# Engineering a nanobody against small nuclear ribonucleoprotein E

The target was small nuclear ribonucleoprotein E from amniotes, a member of the Sm protein ring of the spliceosome.

Target sequence: MEYRGQGQKVQKVMVQPINLIFRYLQNRSRIQVWLYEQVNMQIEGCIIGFDEYMNLVLDDAEEIHSKTKSRKQLGRIMLKGDNITLLQSVSN

The binder was a nanobody of 116 residues, with this starting sequence: QLQLVESGGGLVQAGGSMRLSCAASGTSGIVAMGWHRQAPGKQRELVAKITNFGTGYDDSVKGRFTISRDNTKNTVYLQMNSLKVEDTAVYYCAARVYYDPGPEYWGQGTQVTVSS

Co-folded model of the target and the binder:
């Protein structure tokens, strides 16, 4: 009896947030972070750690005001995972 | 266009429970949803939020309110237990969408009234 490889089911469409964060950490990516509670700004920084609750530690972090584009240096900070809505790498 | 429709509000006695629902429809890239409330004479305040990274609550409702999401229906719920008179407010559903730095999307609101 020959087994035909019917439509191999790949479950990769389920990207868990922790896998994305881990990839950014491994690549030492500088990321931009959108927050739920602070809609008028974003945080930018290099991810250097995270925990099981998706809290992130960013180094060389900056606060970027959405309208004025002004930047404020924050140094090393922690972001609460429940306040993060979107992460993306900074392309430059 | 994203549309949010709230339901489940009404009158309830103090100590009681109530469940609010918010159904989202339309083309969307929803990255977060939340519940806000506005009591008479007060500013609208965040009550609970849910993102792909976690849930969060205002301190005044921690342990009493639970936000949850039905992944199959694009619907978010707010379970409200041990209700207090000070929970009386209009409750609004809100959503954040992908690549939209403008205002959040809001529902029409649903009144919750807690009687003593």
């Amino acid at each position: 009896m020959e087994y035909r490889g019917q439509g191999q089911k790949v479950q990769k469409v389920m990207v868990q947030p922790i896998n994305l964060i881990f990839r950014y950490l491994q690549n030492r990516s500088r990321i931009q972070v959108w927050l739920y509670e602070q809609v008028n700004m974003q945080i930018e920084g290099c991810i250097i750690g995270f925990d099981e609750y998706m809290n992130l530690v960013l180094d060389d972090a900056e606060e970027i005001h959405s309208k004025t584009k002004s930047r404020k240096q924050l140094g090393r900070i922690m972001l609460k995972g429940d306040n993060i809505t979107l992460l993306q790498s900074v392309s430059n | 266009q994203l549309q949010l429709v709230e339901s489940g509000g009404g009158l309830v006695q103090a100590g009681g429970s109530m469940r609010l629902s918010c159904a989202a429809s339309g083309t969307s890239g929803i990255v977060a949803m939340g519940w806000h409330r506005q009591a008479p004479g007060k500013q609208r305040e965040l009550v609970a939020k849910i993102t792909n990274f976690g849930t969060g609550y205002d301190d005044s409702v921690k342990g009493r309110f639970t936000i949850s999401r039905d992944n199959t229906k694009n619907t978010v719920y707010l379970q409200m237990n041990s209700l207090k008179v000070e929970d009386t407010a209009v409750y609004y559903c809100a959503a954040r969408v992908y690549y939209d730095p403008g205002p959040e999307y809001w529902g029409q609101g649903t009144q919750v009234t807690v009687s003593s």

Residues are numbered sequentially along each chain, not by an antibody scheme. The site on the target comprised strand residues W34, L35, M54 and T85 to L87, loop residues Y36, E37, V39 and I84, and helical residues P17, I21, D82 and N83. The nanobody met it with its three binding loops, CDR1 to CDR3, and part of its framework.

All structures and binding effects described here were computed predictions, not laboratory measurements. Each variant was made from the best design so far, called the template, and compared with it. Target residues are labelled as such, and all others belong to the binder.

## The strand edge and CDR3

The first variant combined T51→N and E104→Q. In CDR2, T51 hydrogen-bonded to the backbone of target I84 and lay against target I84 and T85, while E104 in CDR3 grazed target Y36. The pair greatly weakened predicted binding, and no reliable bound arrangement emerged. Asparagine may have been unable to reproduce threonine's compact pairing of a hydroxyl and a methyl group, but the two changes could not be judged separately.

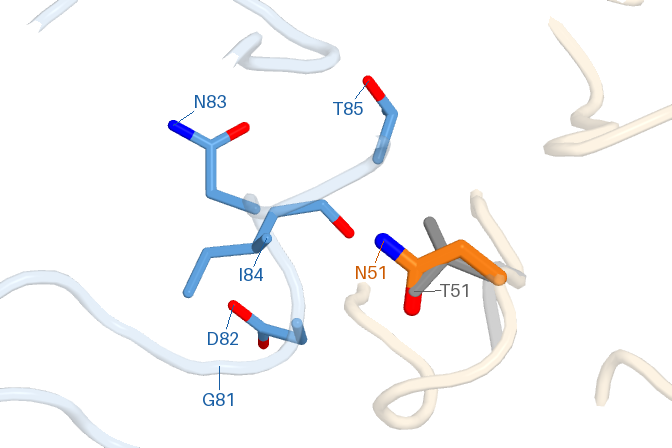
T51→N on the template's pose, with the old side chain in gray, the new one in orange and target residues G81 to T85 in blue. In every panel, a dashed line is a polar contact in that particular model; the discussion ignores those that don't recur across predictions.

Y98→K and P103→K placed two lysines in CDR3. Y98 had only brushed target L86, and P103 had no consistent partner. As a result of these changes, predicted affinity increased, and the variant became the template. K98 lightly touched target W34 and L86, K103 just reached target V39, and K49 gained a hydrogen bond to the backbone of target D82. The lysines' own faint contacts did not explain the gain, which may have been indirect.

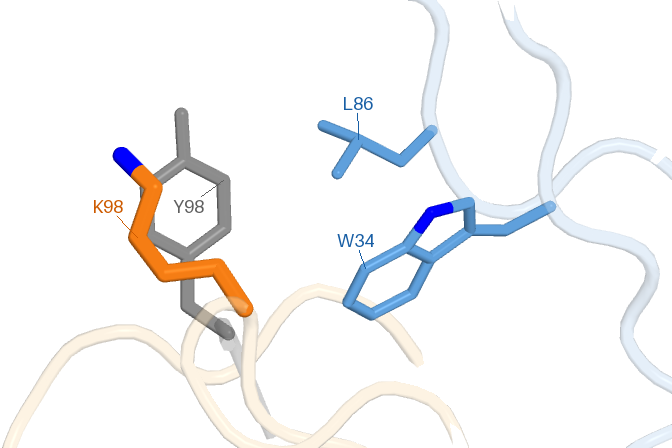
Y98→K beside target W34 and L86.

Consider next F53→E with V97→I. In CDR2, F53 rested on a largely nonpolar patch formed by target P17, I21, M54, I84, T85 and L87, whereas V97 in CDR3 skimmed target W34. Modelled binding became far worse, and the nanobody could not be placed with confidence. Burying a carboxylate among nonpolar groups is costly, which made F53→E the likelier cause, though it was not tested alone.

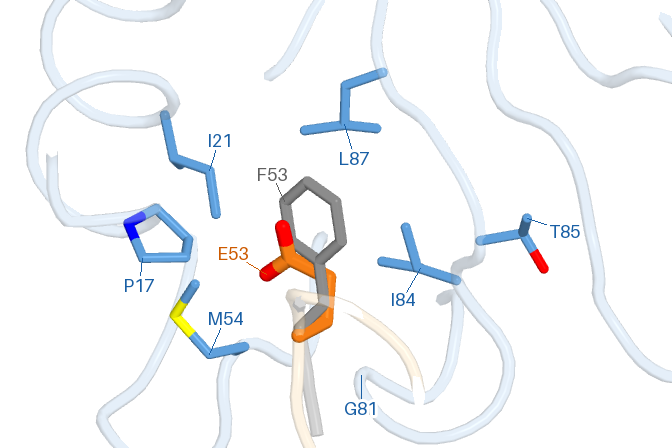
F53→E on the template's pose, among target P17, I21, M54, I84 and L87.

A94→Y replaced a small CDR3 residue that had marginal contact with target Y36. When this change was made, predicted binding went down sharply, leaving no credible complex. A phenol ring probably needed more room than the alanine methyl group had occupied.

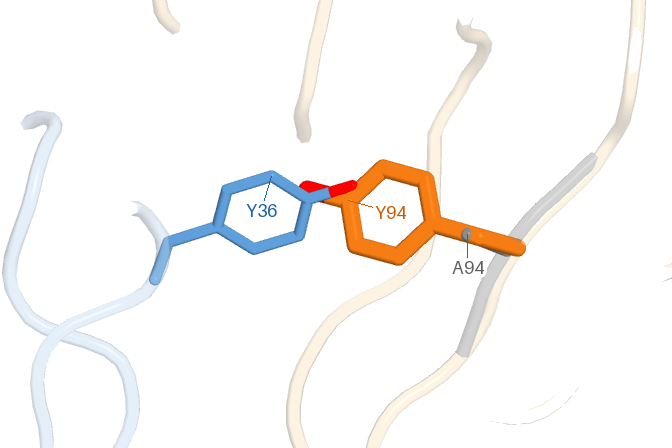
A94→Y on the template's pose, near target Y36.

## Around target Y36 and T85

T51→M exchanged the threonine that bonded to the backbone of target I84 and touched target T85 for a longer, nonpolar residue. The prediction was that this weakened binding. M51 lay against target Y36 and T85 without the hydrogen bond, and the nanobody shifted, separating A32 from target T85, L46 from target E37, and K49 from its close fit against target D82. Threonine's short reach and hydroxyl group seemed better matched to this stretch of backbone.

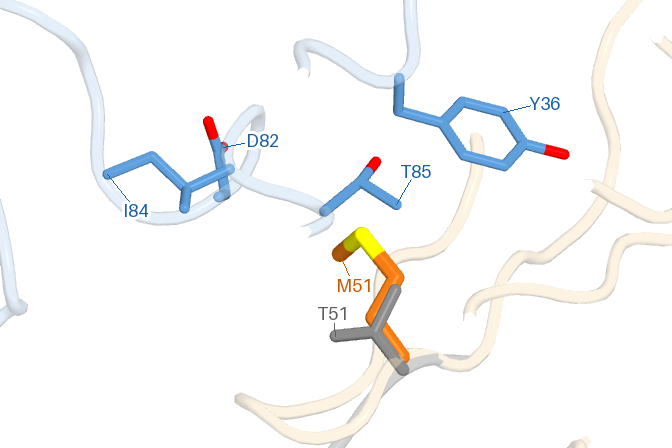
T51→M near target Y36, D82, I84 and T85, with the template laid onto the new pose.

K49→F altered a CDR2 lysine that formed a salt bridge with target E37, bonded to the backbone of target D82 and leaned on target Y36 and D82. Computed binding after this change deteriorated severely, with no dependable pose. Phenylalanine offered neither a positive charge nor a hydrogen-bond donor, which probably suited it poorly to a place between two acidic residues.

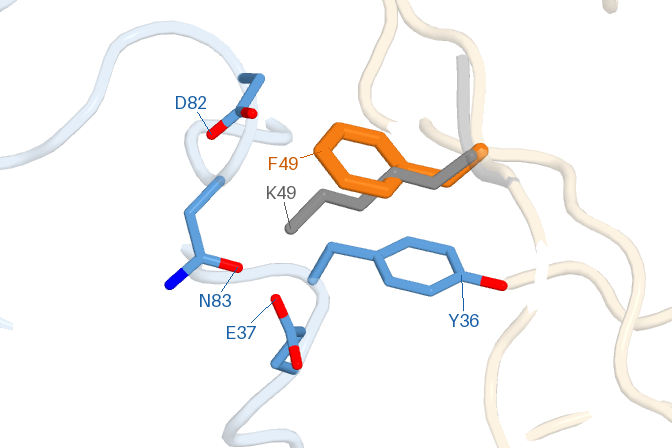
K49→F on the template's pose, with target Y36, E37, D82 and N83.

A32→V enlarged a CDR1 residue nestled against target Y36 and T85. The change greatly weakened predicted binding, and no convincing complex was found. Valine adds only two methyl groups, so the result suggested that alanine already filled the available space.

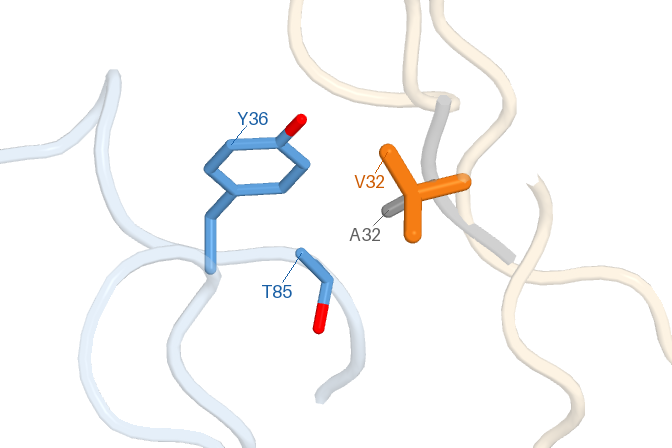
A32→V beside target Y36 and T85.

T55→Y and R96→Y introduced two tyrosines. T55 in CDR2 scarcely met target D82, while R96 in CDR3 hydrogen-bonded to the backbone of target L35 and rested on target V39. As a result of the pair, expected affinity decreased steeply, and the binding geometry became uncertain. Losing arginine's long, flexible hydrogen-bond donor was a plausible cause, although added bulk at position 55 could also have mattered.

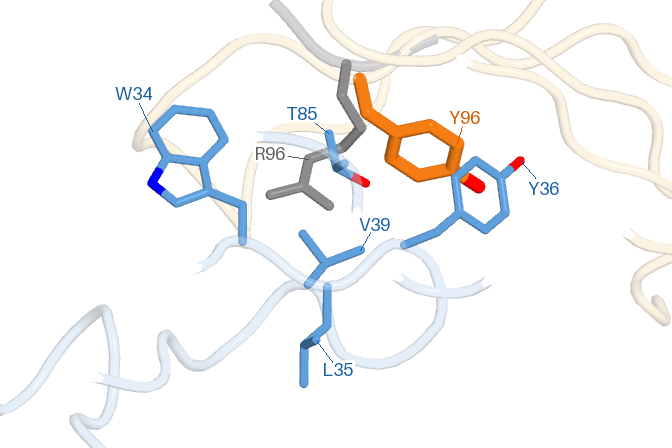
R96→Y on the template's pose, near target W34, L35, Y36 and V39.

Consider G34→R, at a CDR1 glycine in slight contact with target Y36. Modelled binding was much worse, and no trustworthy pose remained. Having no side chain, glycine may have left clearance for the target's ring that a long, charged arginine took away.

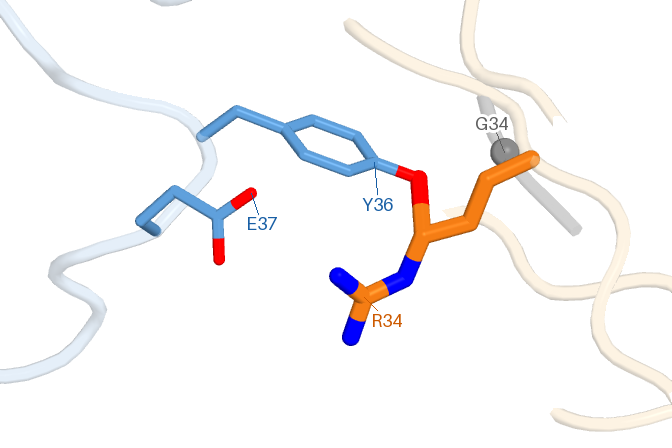
G34→R near target Y36 and E37.

## The CDR2 and CDR1 surfaces

F53→W and G56→Y enlarged two CDR2 residues, the phenylalanine on the target's nonpolar patch and a glycine that grazed target D82. With both changes made, predicted binding fell a long way, and the nanobody had no well-defined placement. The indole may have been too large for the patch, or the tyrosine may have crowded its surroundings.

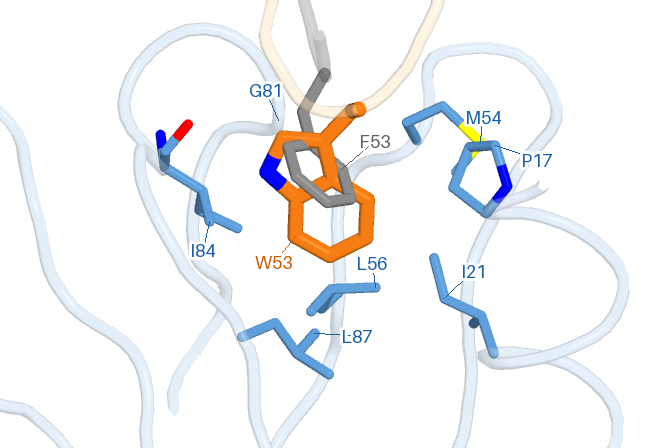
F53→W among target P17, I21, M54, L56, I84 and L87.

F53→L changed the same patch-covering residue, this time alongside G54→H at a glycine with no regular target contact. The prediction was that binding stayed about the same, so the template was kept. L53 reached target P17, M54 and I84, only part of the patch, and H54 settled against target D82. V31 moved from target T85 to target L86, while A32 parted from target T85 and L46 from target E37. Leucine may have been an adequate nonpolar substitute, or histidine may have compensated for its smaller coverage.

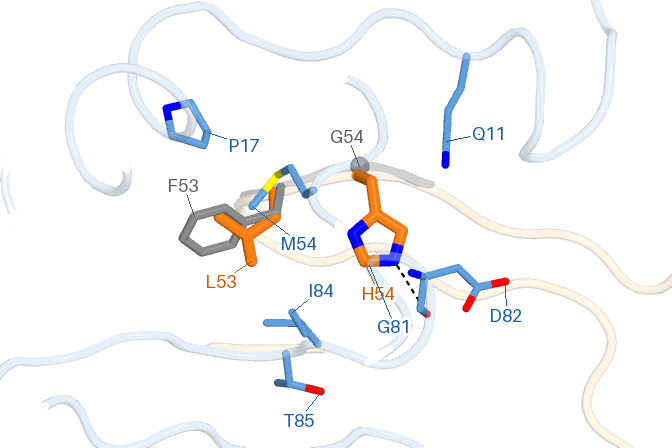
F53→L and G54→H near target P17, M54, D82 and I84, with the template laid onto the new pose.

A32→I returned to the alanine that sat against target Y36 and T85. Modelled binding after this change deteriorated greatly, and no reliable complex formed. Together with the valine result, this suggested that the position had no room for a branched side chain, even a nonpolar one.

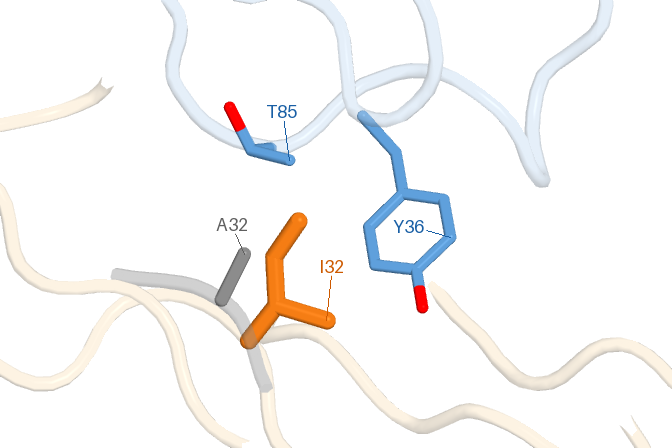
A32→I beside target Y36 and T85.

G56→R put a positive charge on the glycine that lightly touched target D82. The change weakened predicted binding. R56 formed a salt bridge with target E37 and lay against target D82, but K49 lost its own bridge to that glutamate. The contacts of L46 with target E37 and of A32 with target T85 also disappeared. The arginine apparently competed for a partner that was already engaged, so its salt bridge came at the expense of existing interactions.

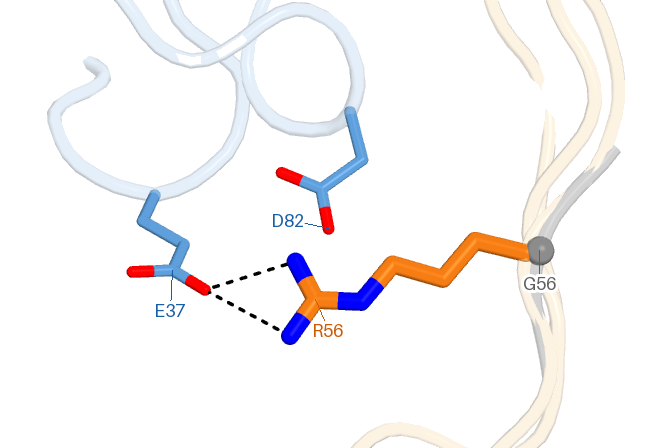
G56→R near target E37 and D82, with the template laid onto the new pose.

V31→F was paired with V97→D. In CDR1, V31 rested on target W34 and T85, while V97 only brushed target W34. As a result of the two changes, computed affinity decreased. F31 kept valine's partners and added target L86, and D97 made no lasting contact. However, the nanobody shifted, breaking the K49 salt bridge and the L46 contact with target E37, as well as the T51 hydrogen bond to target I84. These losses probably outweighed the extra packing, though either change could have caused the shift.

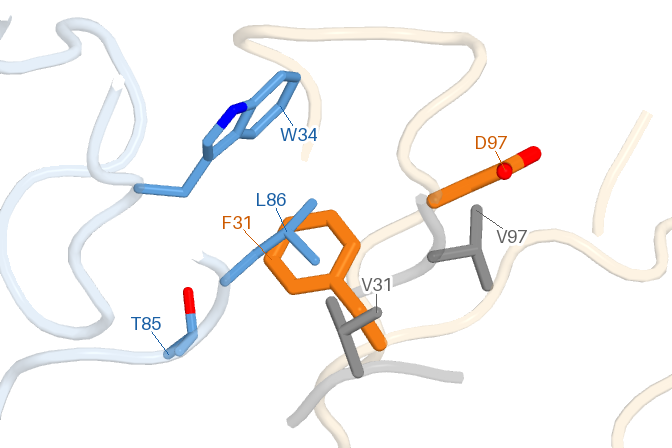
V31→F and V97→D with target W34, T85 and L86.

Consider F53→H, a lone change to the ring that covered the nonpolar patch around target P17, I84 and L87. Predicted binding worsened drastically, with no clear bound arrangement. Histidine is aromatic too, but smaller and much more polar. Since the leucine-containing variant had been tolerated, nonpolar character seemed to matter more here than a ring did.

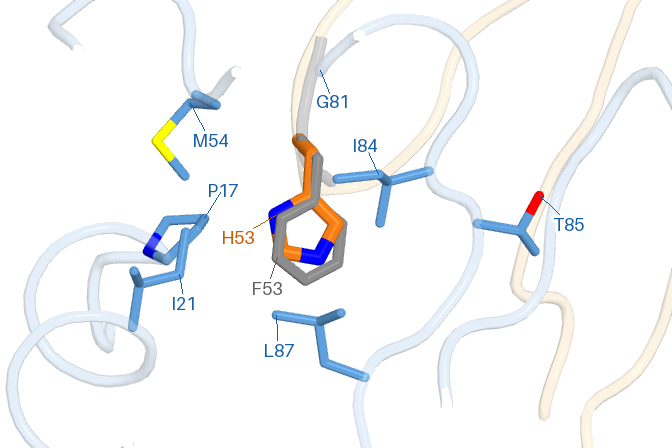
F53→H on the template's pose, among target P17, I21, M54, I84 and L87.

G34→Y placed an aromatic ring on the glycine that just reached target Y36. When this change was made, expected binding dropped sharply, and the complex could not be modelled with confidence. A neutral ring had now fared as poorly as charged arginine, pointing to size as the likely problem.

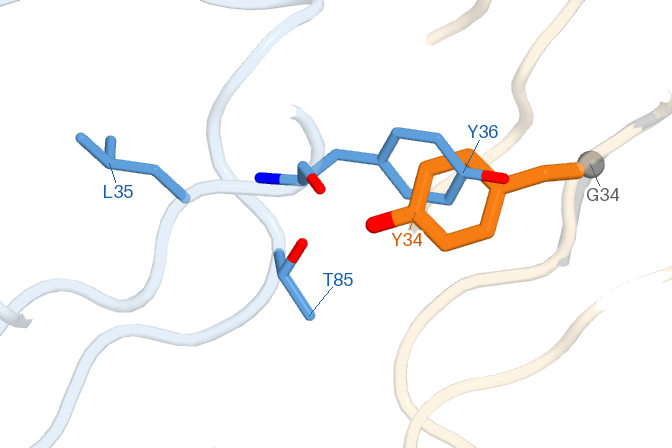
G34→Y on the template's pose, near target L35, Y36 and T85.

## The target loop and the nonpolar patch

E104→Y replaced a CDR3 glutamate that, in this template, lay against target V39. The prediction was that binding strengthened, and the variant became the template. Y104 packed against target Y36 and V39 and hydrogen-bonded to the backbone of target Y36. R96 also gained packing and a backbone hydrogen bond with target Y36, while K49 lost its bond to the backbone of target D82. Tyrosine probably suited this loop because it offered both a broad surface and a hydrogen-bond donor.

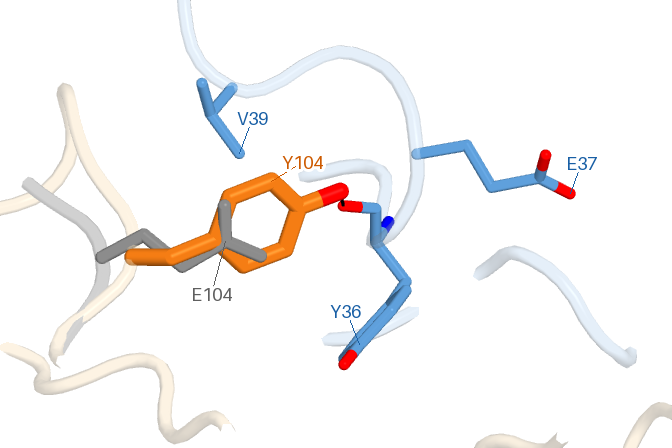
E104→Y beside target Y36, E37 and V39.

Y104→L put an aliphatic side chain in place of that tyrosine, with its backbone bond and its contacts with target Y36 and V39. Predicted binding after this change deteriorated, so tyrosine was retained. L104 still touched target Y36 but lacked the hydrogen bond and the contact with target V39, and R96 lost its bond to the backbone of target Y36. Nonpolar packing alone seemed unable to replace what tyrosine supplied.

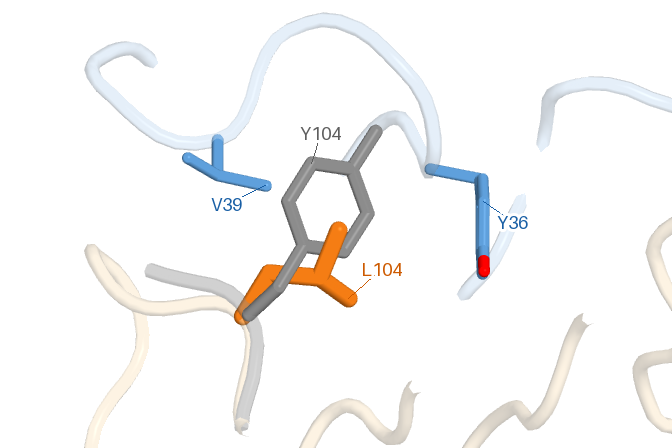
Y104→L near target Y36 and V39, with the template laid onto the new pose.

K49→M and F53→I changed two CDR2 residues. K49 now paired with target E37, hydrogen-bonded to target N83 and lay against target Y36 and D82, while F53 covered target P17, I84, T85 and L87. The combination greatly weakened predicted binding and left no dependable pose. Removing the lysine's charge was a plausible cause, consistent with K49→F, but isoleucine's branched shape may also have fitted the patch poorly.

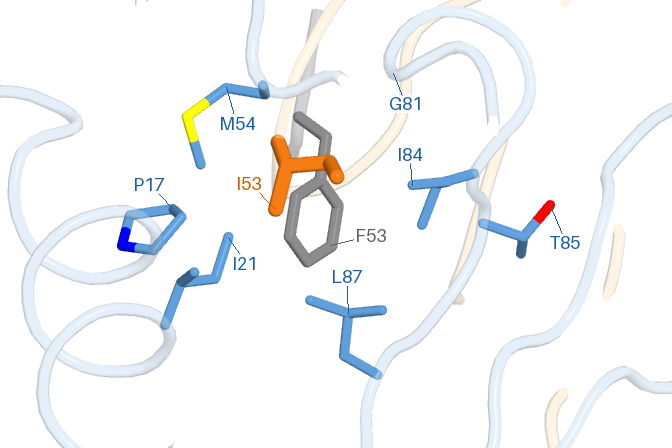
F53→I among target P17, I21, M54, I84 and L87.

## The assembled interface

The best design overall carried Y98→K, P103→K and E104→Y. Its predicted binding was far better than that of the starting nanobody, and its interface was modelled with moderate confidence.

Final sequence: QLQLVESGGGLVQAGGSMRLSCAASGTSGIVAMGWHRQAPGKQRELVAKITNFGTGYDDSVKGRFTISRDNTKNTVYLQMNSLKVEDTAVYYCAARVKYDPGKYYWGQGTQVTVSS

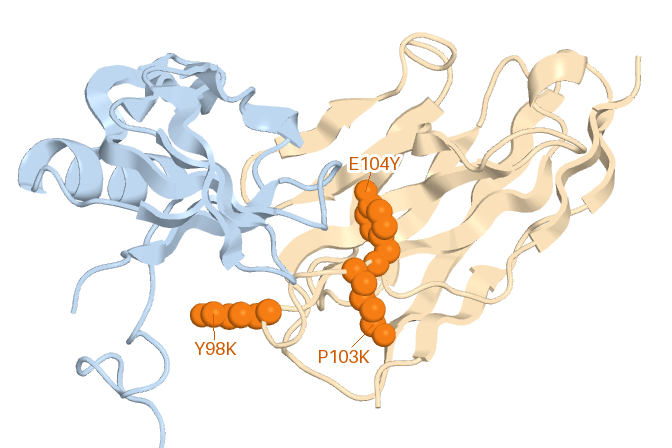
The whole final complex, with the target in pale blue, the binder in pale orange and the side chains that differ from the start as orange spheres.

The predictions favored a binder that surrounded target Y36 without crowding it. Framework residue H36 hydrogen-bonded to that tyrosine and L46 packed against it, while R96 and Y104 bonded to its backbone and covered target V39. At position 104, a ring bearing a hydroxyl did better than either glutamate or leucine. Nearby, A32, G34 and A94 were best left small, since every enlargement tried there was strongly disfavored.

In CDR2, the predictions favored lysine at 49 to pair with target E37, threonine at 51 to bond to the backbone of target I84, and a nonpolar residue at 53 to cover the patch around target P17 and L87. Phenylalanine served there, and leucine was comparable when accompanied by H54. At the fringe of the interface, lysines at 98 and 103 were favored as a pair, for reasons the contacts left unclear. The features to avoid were bulk at the small positions beside target Y36, polarity at 53, loss of the charge at 49, and new contacts that displaced the existing salt bridge or backbone hydrogen bonds.